User: The target is an EthD domain-containing protein from Nocardia: MHLIVFSSPRAGMDEEYNTWYTEVHIPDMLEIPGVKSCTRLRAQPVGGQPPEFAYQADYDIDGDAGAVLKEIKDRSTDGRIRLSPSIDPAAMKVTVWESL
The starting antibody Fv is: VH: EVQLVQSGAEVKKPGASVKVSCKASGYTFTSYAIHWVRQAPGQGLEWIGGINPKSGTTVYRRKFQGRVTMTADTSTSTVYMELSSLRSEDTAVYYCARHEYGGYFGVWGQGTLVTVSS VL: DVQVTQSPSSLSASVGDRVTITCRSSQSALNYYGKNFLSWYLHKPGKAPQLLIYEASKRASGVPDRFSGSGSGTDFTLTISSLQPEDFATYYCMQLFNHRATFGQGTKVEIK

Computed backbone of the complex, before any changes:
Amino acid sequence: MHLIVFSSPRAGMDEEYNTWYTEVHIPDMLEIPGVKSCTRLRAQPVGGQPPEFAYQADYDIDGDAGAVLKEIKDRSTDGRIRLSPSIDPAAMKVTVWESL
Amino acid sequence: EVQLVQSGAEVKKPGASVKVSCKASGYTFTSYAIHWVRQAPGQGLEWIGGINPKSGTTVYRRKFQGRVTMTADTSTSTVYMELSSLRSEDTAVYYCARHEYGGYFGVWGQGTLVTVSS
Amino acid sequence: DVQVTQSPSSLSASVGDRVTITCRSSQSALNYYGKNFLSWYLHKPGKAPQLLIYEASKRASGVPDRFSGSGSGTDFTLTISSLQPEDFATYYCMQLFNHRATFGQGTKVEIK
Repeated sequence: MHLIVFSSPRAGMDEEYNTWYTEVHIPDMLEIPGVKSCTRLRAQPVGGQPPEFAYQADYDIDGDAGAVLKEIKDRSTDGRIRLSPSIDPAAMKVTVWESL
Repeated sequence: EVQLVQSGAEVKKPGASVKVSCKASGYTFTSYAIHWVRQAPGQGLEWIGGINPKSGTTVYRRKFQGRVTMTADTSTSTVYMELSSLRSEDTAVYYCARHEYGGYFGVWGQGTLVTVSS
Repeated sequence: DVQVTQSPSSLSASVGDRVTITCRSSQSALNYYGKNFLSWYLHKPGKAPQLLIYEASKRASGVPDRFSGSGSGTDFTLTISSLQPEDFATYYCMQLFNHRATFGQGTKVEIK
């Protein structure tokens, strides 16, 4: 299973966002049972059109993606997932994919 | 003090274009997206689109795709909305609004009346 | 496309009345990190919209205690506990999702 998160930071906060994502957020996410690894990607324009989201995180999930999503919400609420002021919650799209 | 100040009222004929400005002050212009919202007479609030002033990235409501263009000028801290091929139903008050952290509109411009009449 | 529906479309009330307005979305406002991105606005003719409630239940600065918001996911409520003369206005809920804002159709609160 893959949990693929598309996101853009608040305008002008890319450096803080990417540092937090790599050094704080991914380690916190990897503490969740079933989250095996994460690959981060930066979007590139296609056909001269700017991308909808600047970044993508691809989490490799072993087991139930619904359980992982619940853990993300719980741990974000109780501080085990440490959030950054650089995030823009309206600039996110969360998708779940199974391998064919 | 955070402020958004819009350009003045416009009267246009059908088929023309209008360009409304929204000048930001009191904050770091490139750190917040700006959205445009209108209200036609007797109608509710209608979202038109938004722009990230740092990247120039825009998102438009599908109904306006192809007729609306939003731009930002960082040297003057000003966002522009241009609406082309005007129709009488485009008569409305147009507002700019700042996208606050947390996904809401906390700061609004004073509104710009655009009247489209023959 | 996200659809946001308010109920009722209009209501008549007297000063001192308790007013309840509901907002329902076709898309959950509860985000990946457990926060609801649903906000409420007051709008009077000739004035810009005014933010009342953000994150479903948080009052904006300067908004009186008589305004409260509740709900999560797809169903939200704005309550005015004791209606005042200045509260006769049109009220809108709004959801931001995937960079797009969707307003409810509005609820006009009129003097009885």
Where do they meet?

Reply: All structures and binding outcomes here are computed, not measured. Antibody residues carry HC or LC for heavy or light chain, unprefixed residues are the target's, and numbering is sequential along each chain.

In CDR-L1, LC Tyr32 lies against a hydrophobic patch including Leu69, Ile72, Met92 and Val94, while LC Tyr33 hydrogen-bonds to His25. CDR-L3 meets the loop around Ala90, and the heavy chain reaches Arg10 and Asp88. This design is our first reference.

User: What does HC Lys54Tyr do?

Reply: Predicted affinity is lower, so the reference stays. The CDR-H2 lysine rests against Gly12. A rigid ring may fit there less easily, but the mutant has no reliable pose to show it.

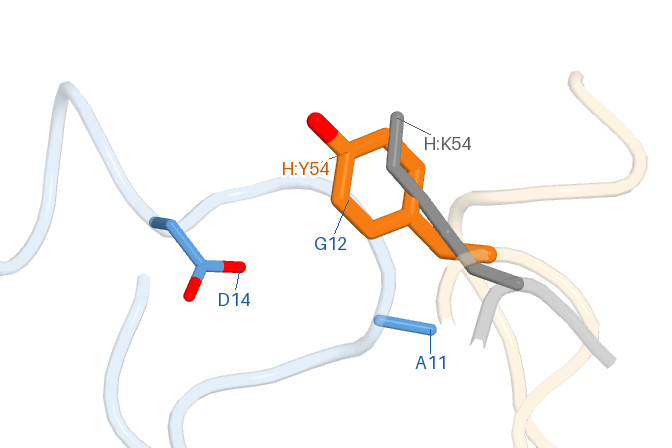
HC Lys54Tyr near Ala11, Gly12 and Asp14, with the old side chain gray, the new one orange and target residues blue. These views use one predicted model apiece and draw its polar contacts as dashes; the text counts only contacts that most of the models share.

User: And HC Tyr101Ser with LC Asn98Glu?

Reply: The calculation favors the pair, which becomes the reference. In CDR-H3, serine keeps tyrosine's contact with Arg10 but gives up Pro85 and Ile87. In CDR-L3, where asparagine only grazes the target, glutamate lies against Lys93 and makes a backbone hydrogen bond with Ala90. LC Tyr33 also gains Pro89. Charge attraction to Lys93 may help, though this mutant cannot separate the two changes.

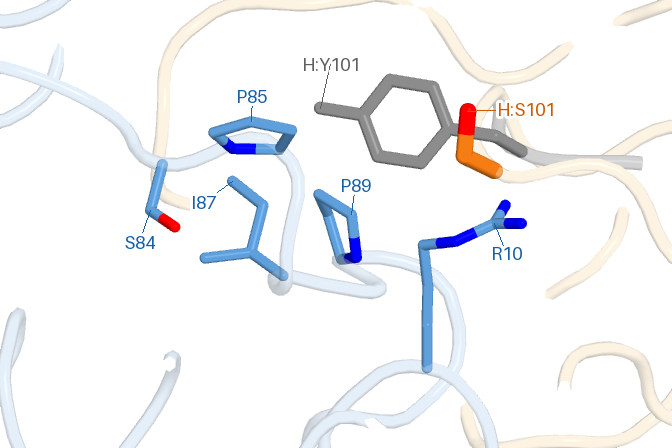
HC Tyr101Ser beside Arg10, Pro85 and Ile87.

User: What about HC Asn52Val, HC Glu100Gln and LC Gly34Asp?

Reply: This is a much poorer predicted binder. In the reference, HC Asn52 brushes Ala11, LC Gly34 brushes Lys73, and HC Glu100 has no steady partner. These sparse contacts do not explain the loss, and the mutant cannot be placed confidently.

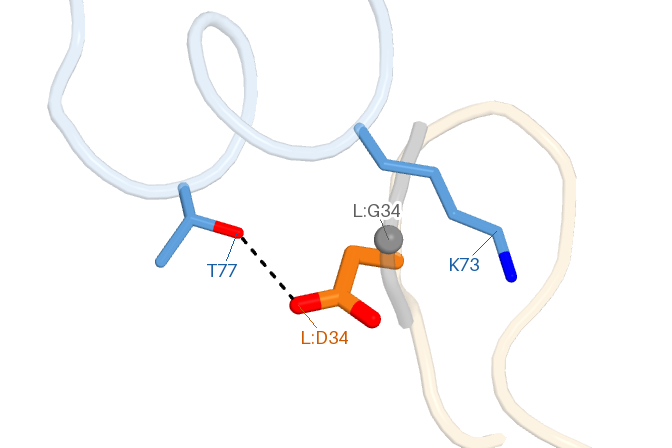
LC Gly34Asp near Lys73 and Thr77.

User: How does LC Glu98Asn fare alone?

Reply: The reversion is predicted to destabilize the complex greatly. Glutamate's contacts with Ala90 and Lys93 give way to an uncertain pose. Glutamate therefore matters, at least alongside HC Ser101, and stays. Its charge may help position the loop for backbone pairing.

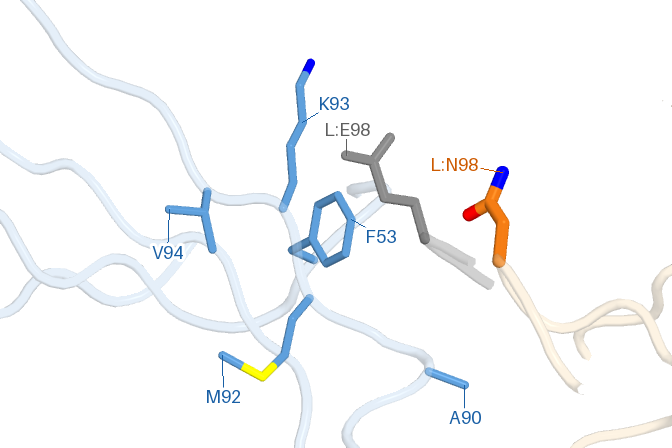
LC Glu98Asn beside Ala90, Met92 and Lys93.

User: What of HC Tyr32Gln, HC Gly103Phe and LC Tyr32Trp?

Reply: Predicted affinity is far lower, with no dependable pose. In the reference, HC Tyr32 hydrogen-bonds to Arg10, HC Gly103 skims Ala90, and LC Tyr32 occupies the hydrophobic patch. Larger rings could crowd the interface, or glutamine could hold Arg10 less well.

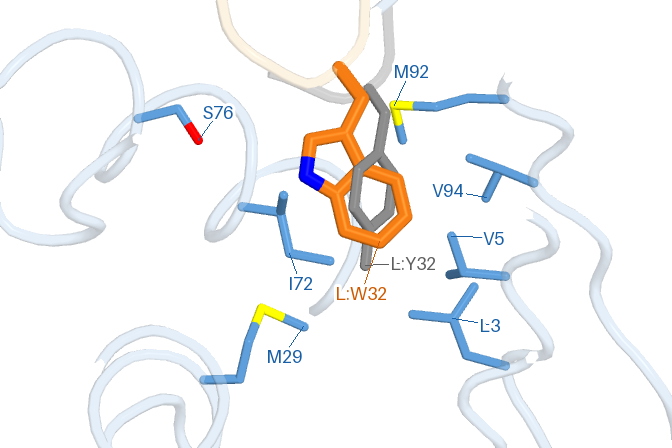
LC Tyr32Trp among Val5, Ile72, Met92 and Val94.

User: And LC His99Arg?

Reply: It is a much better predicted binder and the new reference. This CDR-L3 arginine keeps histidine's hydrogen bonds to the Glu52 and Ala90 backbones and its packing against Phe53 and Ala91, and adds packing against Glu52. A longer, positive side chain plausibly suits that acidic neighbor.

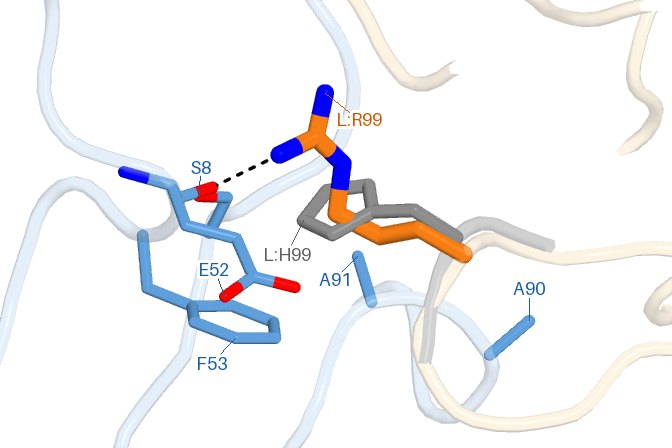
LC His99Arg beside Glu52, Phe53, Ala90 and Ala91.

User: What happens with LC Tyr32Ile, LC Tyr33Phe and LC Arg99Met?

Reply: The calculation strongly disfavors them and settles on no clear pose. Isoleucine reshapes the contact with the hydrophobic patch, phenylalanine lacks the hydroxyl for His25, and methionine cannot donate arginine's hydrogen bond to the Glu52 backbone. Any of these could contribute.

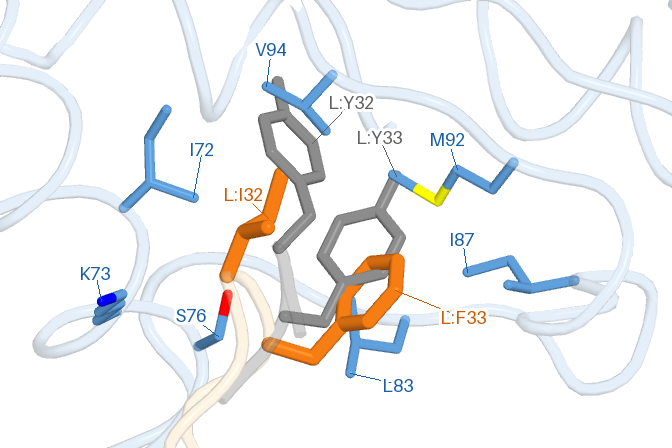
LC Tyr33Phe and LC Tyr32Ile near Ile72, Leu83, Met92 and Val94.

User: And LC Tyr33Phe with LC Glu98Arg?

Reply: Predicted affinity is much lower, and the placement is uncertain. Besides removing the hydroxyl that bonds to His25, this mutant puts a positive charge where glutamate meets Lys93. Repulsion, the missing bond or both may be responsible.

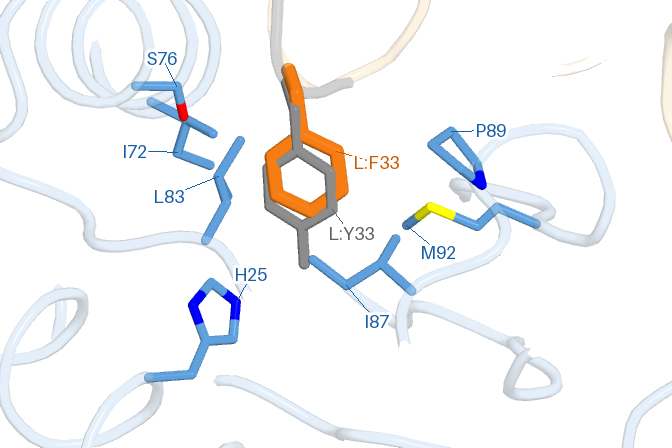
LC Tyr33Phe among His25, Ser76, Leu83 and Ile87.

User: How about HC Ala33Met, HC Asn52Gly and LC Tyr33Gly?

Reply: Together they are predicted to destabilize the complex severely, leaving no trustworthy pose. Both heavy-chain positions border Ala11 in the reference. LC Gly33 removes a whole ring nestled among His25, Leu83, Ile87 and Met92, probably leaving a gap, although its share of the loss is unknown.

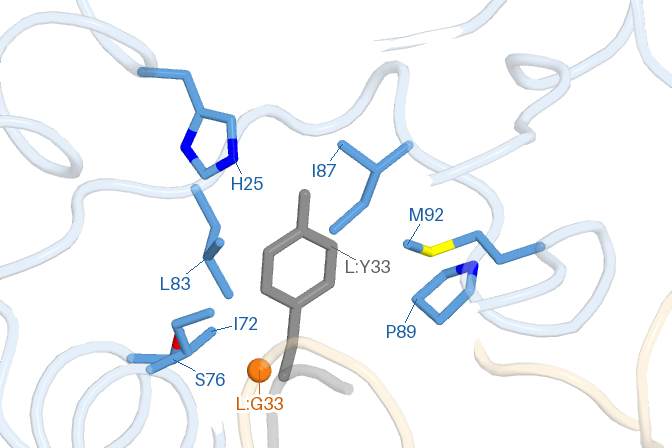
LC Tyr33Gly laid onto the reference pose, near His25, Leu83, Ile87 and Met92.

User: What do HC Tyr32His and HC Ser101Tyr do?

Reply: They make a poorer predicted binder. In CDR-H1, histidine loses tyrosine's hydrogen bond to Arg10 and only grazes Ala11. The restored HC Tyr101 contacts just Arg10, as serine does, so its bulk seems to offer no compensation.

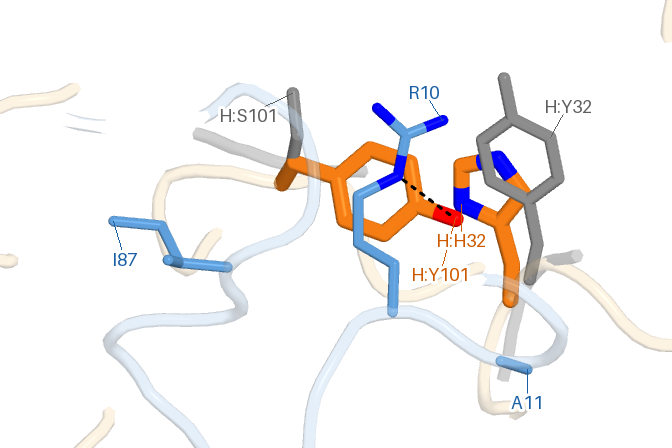
HC Ser101Tyr and HC Tyr32His near Arg10, Ala11 and Ile87.

User: And LC Leu30Glu with LC Tyr33Ser?

Reply: This pair is heavily disfavored by the calculation, and its contacts are unresolved. LC Leu30 leans on Lys73, where glutamate might seem a good charge match. Serine, however, is probably too short to replace tyrosine's packing or reach His25. Neither effect is isolated.

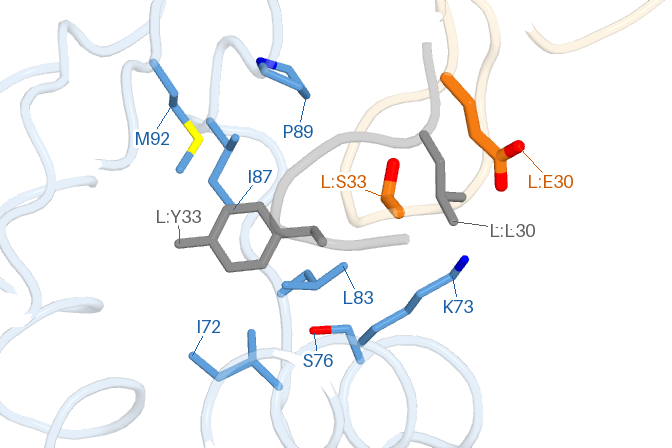
LC Tyr33Ser and LC Leu30Glu near Lys73, Ser76, Leu83 and Ile87.

User: What about LC Lys35Ile?

Reply: Predicted affinity is far lower. This CDR-L1 lysine has no steady target contact, and isoleucine merely brushes Pro89, so the contacts do not account for the result.

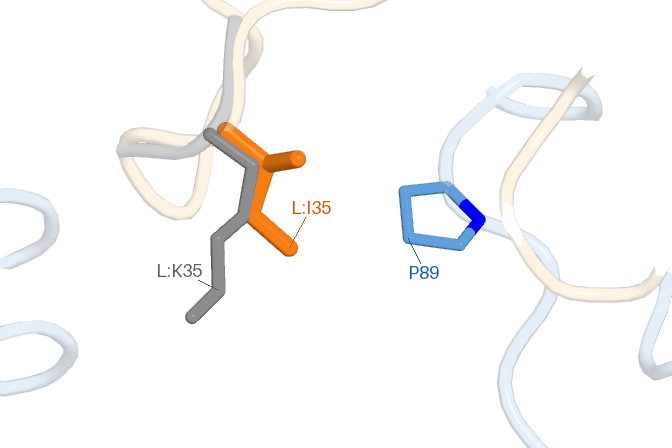
LC Lys35Ile near Pro89.

User: And LC Phe37Leu?

Reply: The change is predicted to stabilize the complex and joins the reference. Like phenylalanine, leucine sits against Pro89 and Ala90. Elsewhere, LC Asn31 gains a hydrogen bond to the Pro89 backbone, HC His99 meets Asp88, and LC Tyr33 trades Pro89 for Ile72, while HC Tyr32 loses its bond to Arg10. The smaller side chain may let CDR-L1 settle differently.

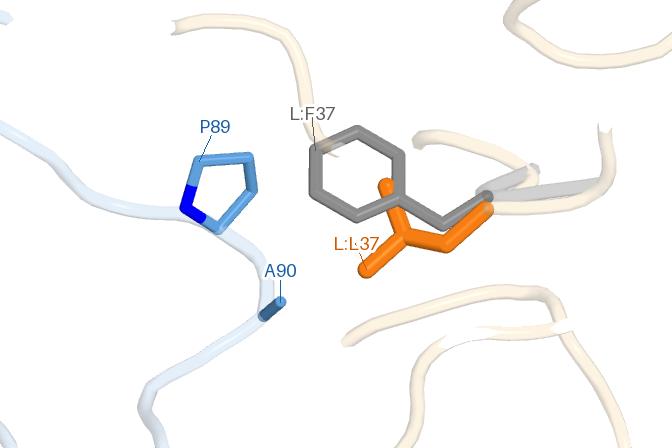
LC Phe37Leu beside Pro89 and Ala90.

User: How do LC Asn31Arg, LC Glu98Asn and LC Arg99Phe fare?

Reply: The mutant is a far poorer predicted binder, without a convincing pose. All three original residues hydrogen-bond to target backbone, at Pro89, Ala90 or Glu52. The loss fits the earlier LC Glu98Asn result, though the other changes may add to it.

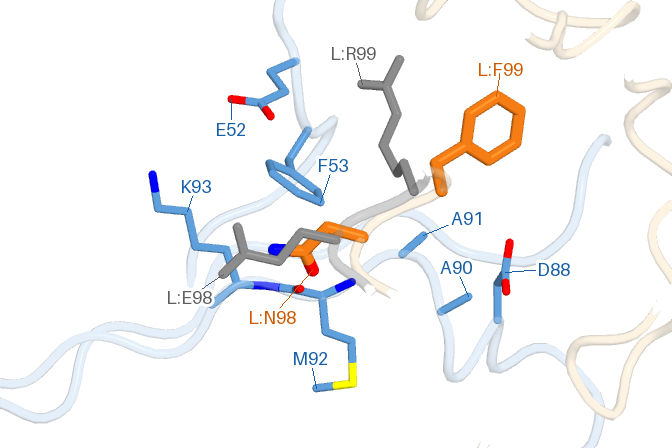
LC Arg99Phe and LC Glu98Asn laid onto the reference pose, near Glu52, Phe53, Ala90 and Lys93.

User: What of HC Ser31Thr, LC Tyr32Ile and LC Leu96Ala?

Reply: Predicted affinity is higher, making this the reference. HC Thr31 bonds through its backbone to Arg10, which serine only brushes. LC Ile32 keeps the hydrophobic patch apart from Val5, and LC Ala96 largely gives up leucine's packing against Ala90. HC Tyr32 now rests against Arg10, HC Ser101 bonds to the Ile87 backbone, and the HC Gly102 backbone bonds to Asp88, while HC His99 loses Asp88 and LC Asn31 loses its Pro89 bond.

No single change can take the credit, but LC Ile32, earlier part of a disfavored mutant, is evidently tolerated here.

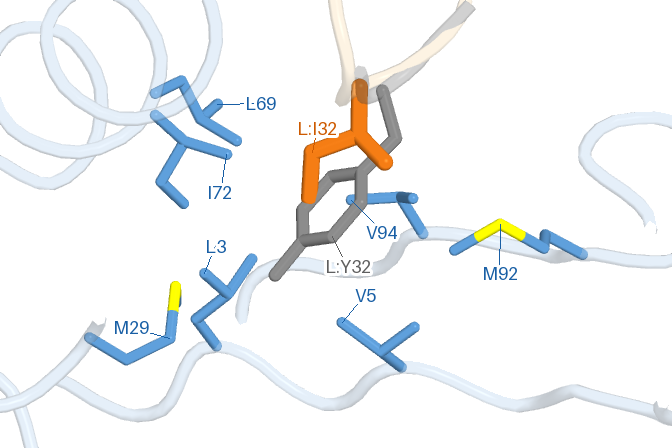
LC Tyr32Ile among Leu69, Ile72, Met92 and Val94.

User: And HC Ser101Asp?

Reply: The calculation disfavors it. Aspartate forms a salt bridge with Arg10, and LC Asn31 regains its Pro89 bond. However, serine's bond to Ile87 disappears, along with those from HC Thr31 to Arg10 and HC Gly102 to Asp88. The charge pair apparently does not repay the disrupted network.

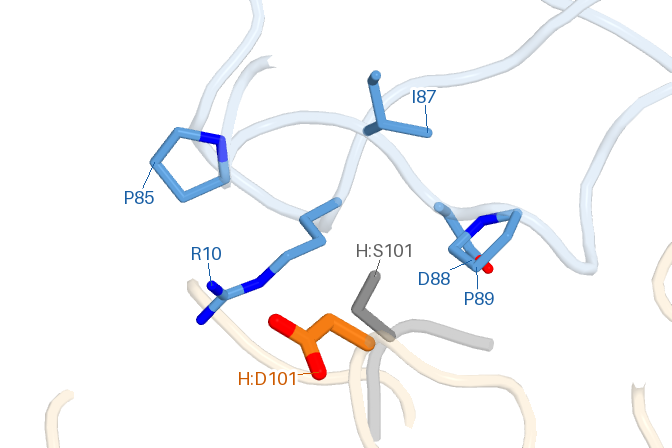
HC Ser101Asp beside Arg10, Ile87 and Asp88.

User: Which design is best overall, and what does this target want?

Reply: The best carries HC Ser31Thr and HC Tyr101Ser with LC Tyr32Ile, LC Phe37Leu, LC Leu96Ala, LC Asn98Glu and LC His99Arg. Its predicted affinity is far higher than the starting design's, and its interface is confidently modelled.
Its sequence is: VH: EVQLVQSGAEVKKPGASVKVSCKASGYTFTTYAIHWVRQAPGQGLEWIGGINPKSGTTVYRRKFQGRVTMTADTSTSTVYMELSSLRSEDTAVYYCARHESGGYFGVWGQGTLVTVSS VL: DVQVTQSPSSLSASVGDRVTITCRSSQSALNIYGKNLLSWYLHKPGKAPQLLIYEASKRASGVPDRFSGSGSGTDFTLTISSLQPEDFATYYCMQAFERRATFGQGTKVEIK

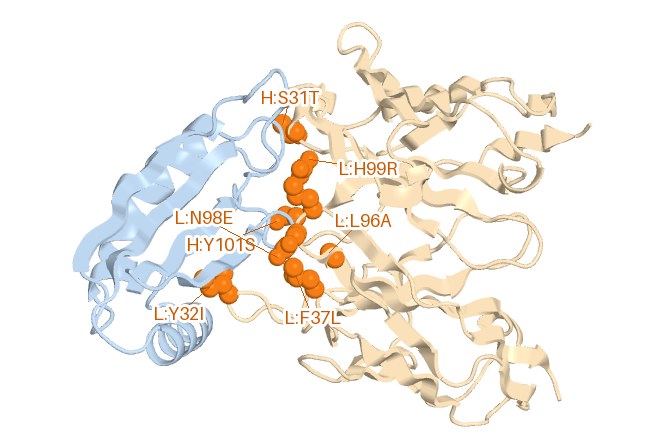
The whole final complex, with the target pale blue, the binder pale orange and side chains that differ from the start as orange spheres.

In CDR-L3, the predictions favor glutamate at LC 98 beside Lys93 and arginine at LC 99 beside Glu52, both pairing their backbones with Ala90. In CDR-L1, they favor leucine over phenylalanine at LC 37, and accept isoleucine or tyrosine at LC 32 on the hydrophobic patch. LC Tyr33 offers both a packing ring and a hydroxyl for His25. Every mutant replacing it fares much worse, though none changes it alone.

On the heavy chain, the predictions favor Thr31, Tyr32 and a small, neutral Ser101 around target Arg10, with CDR-H3 hydrogen-bonding to target Ile87 and Asp88. They argue against aspartate at HC 101, tyrosine at HC 54 and a return to asparagine at LC 98. They also warn against isoleucine in place of LC Lys35, even though that lysine has no steady contact with the target.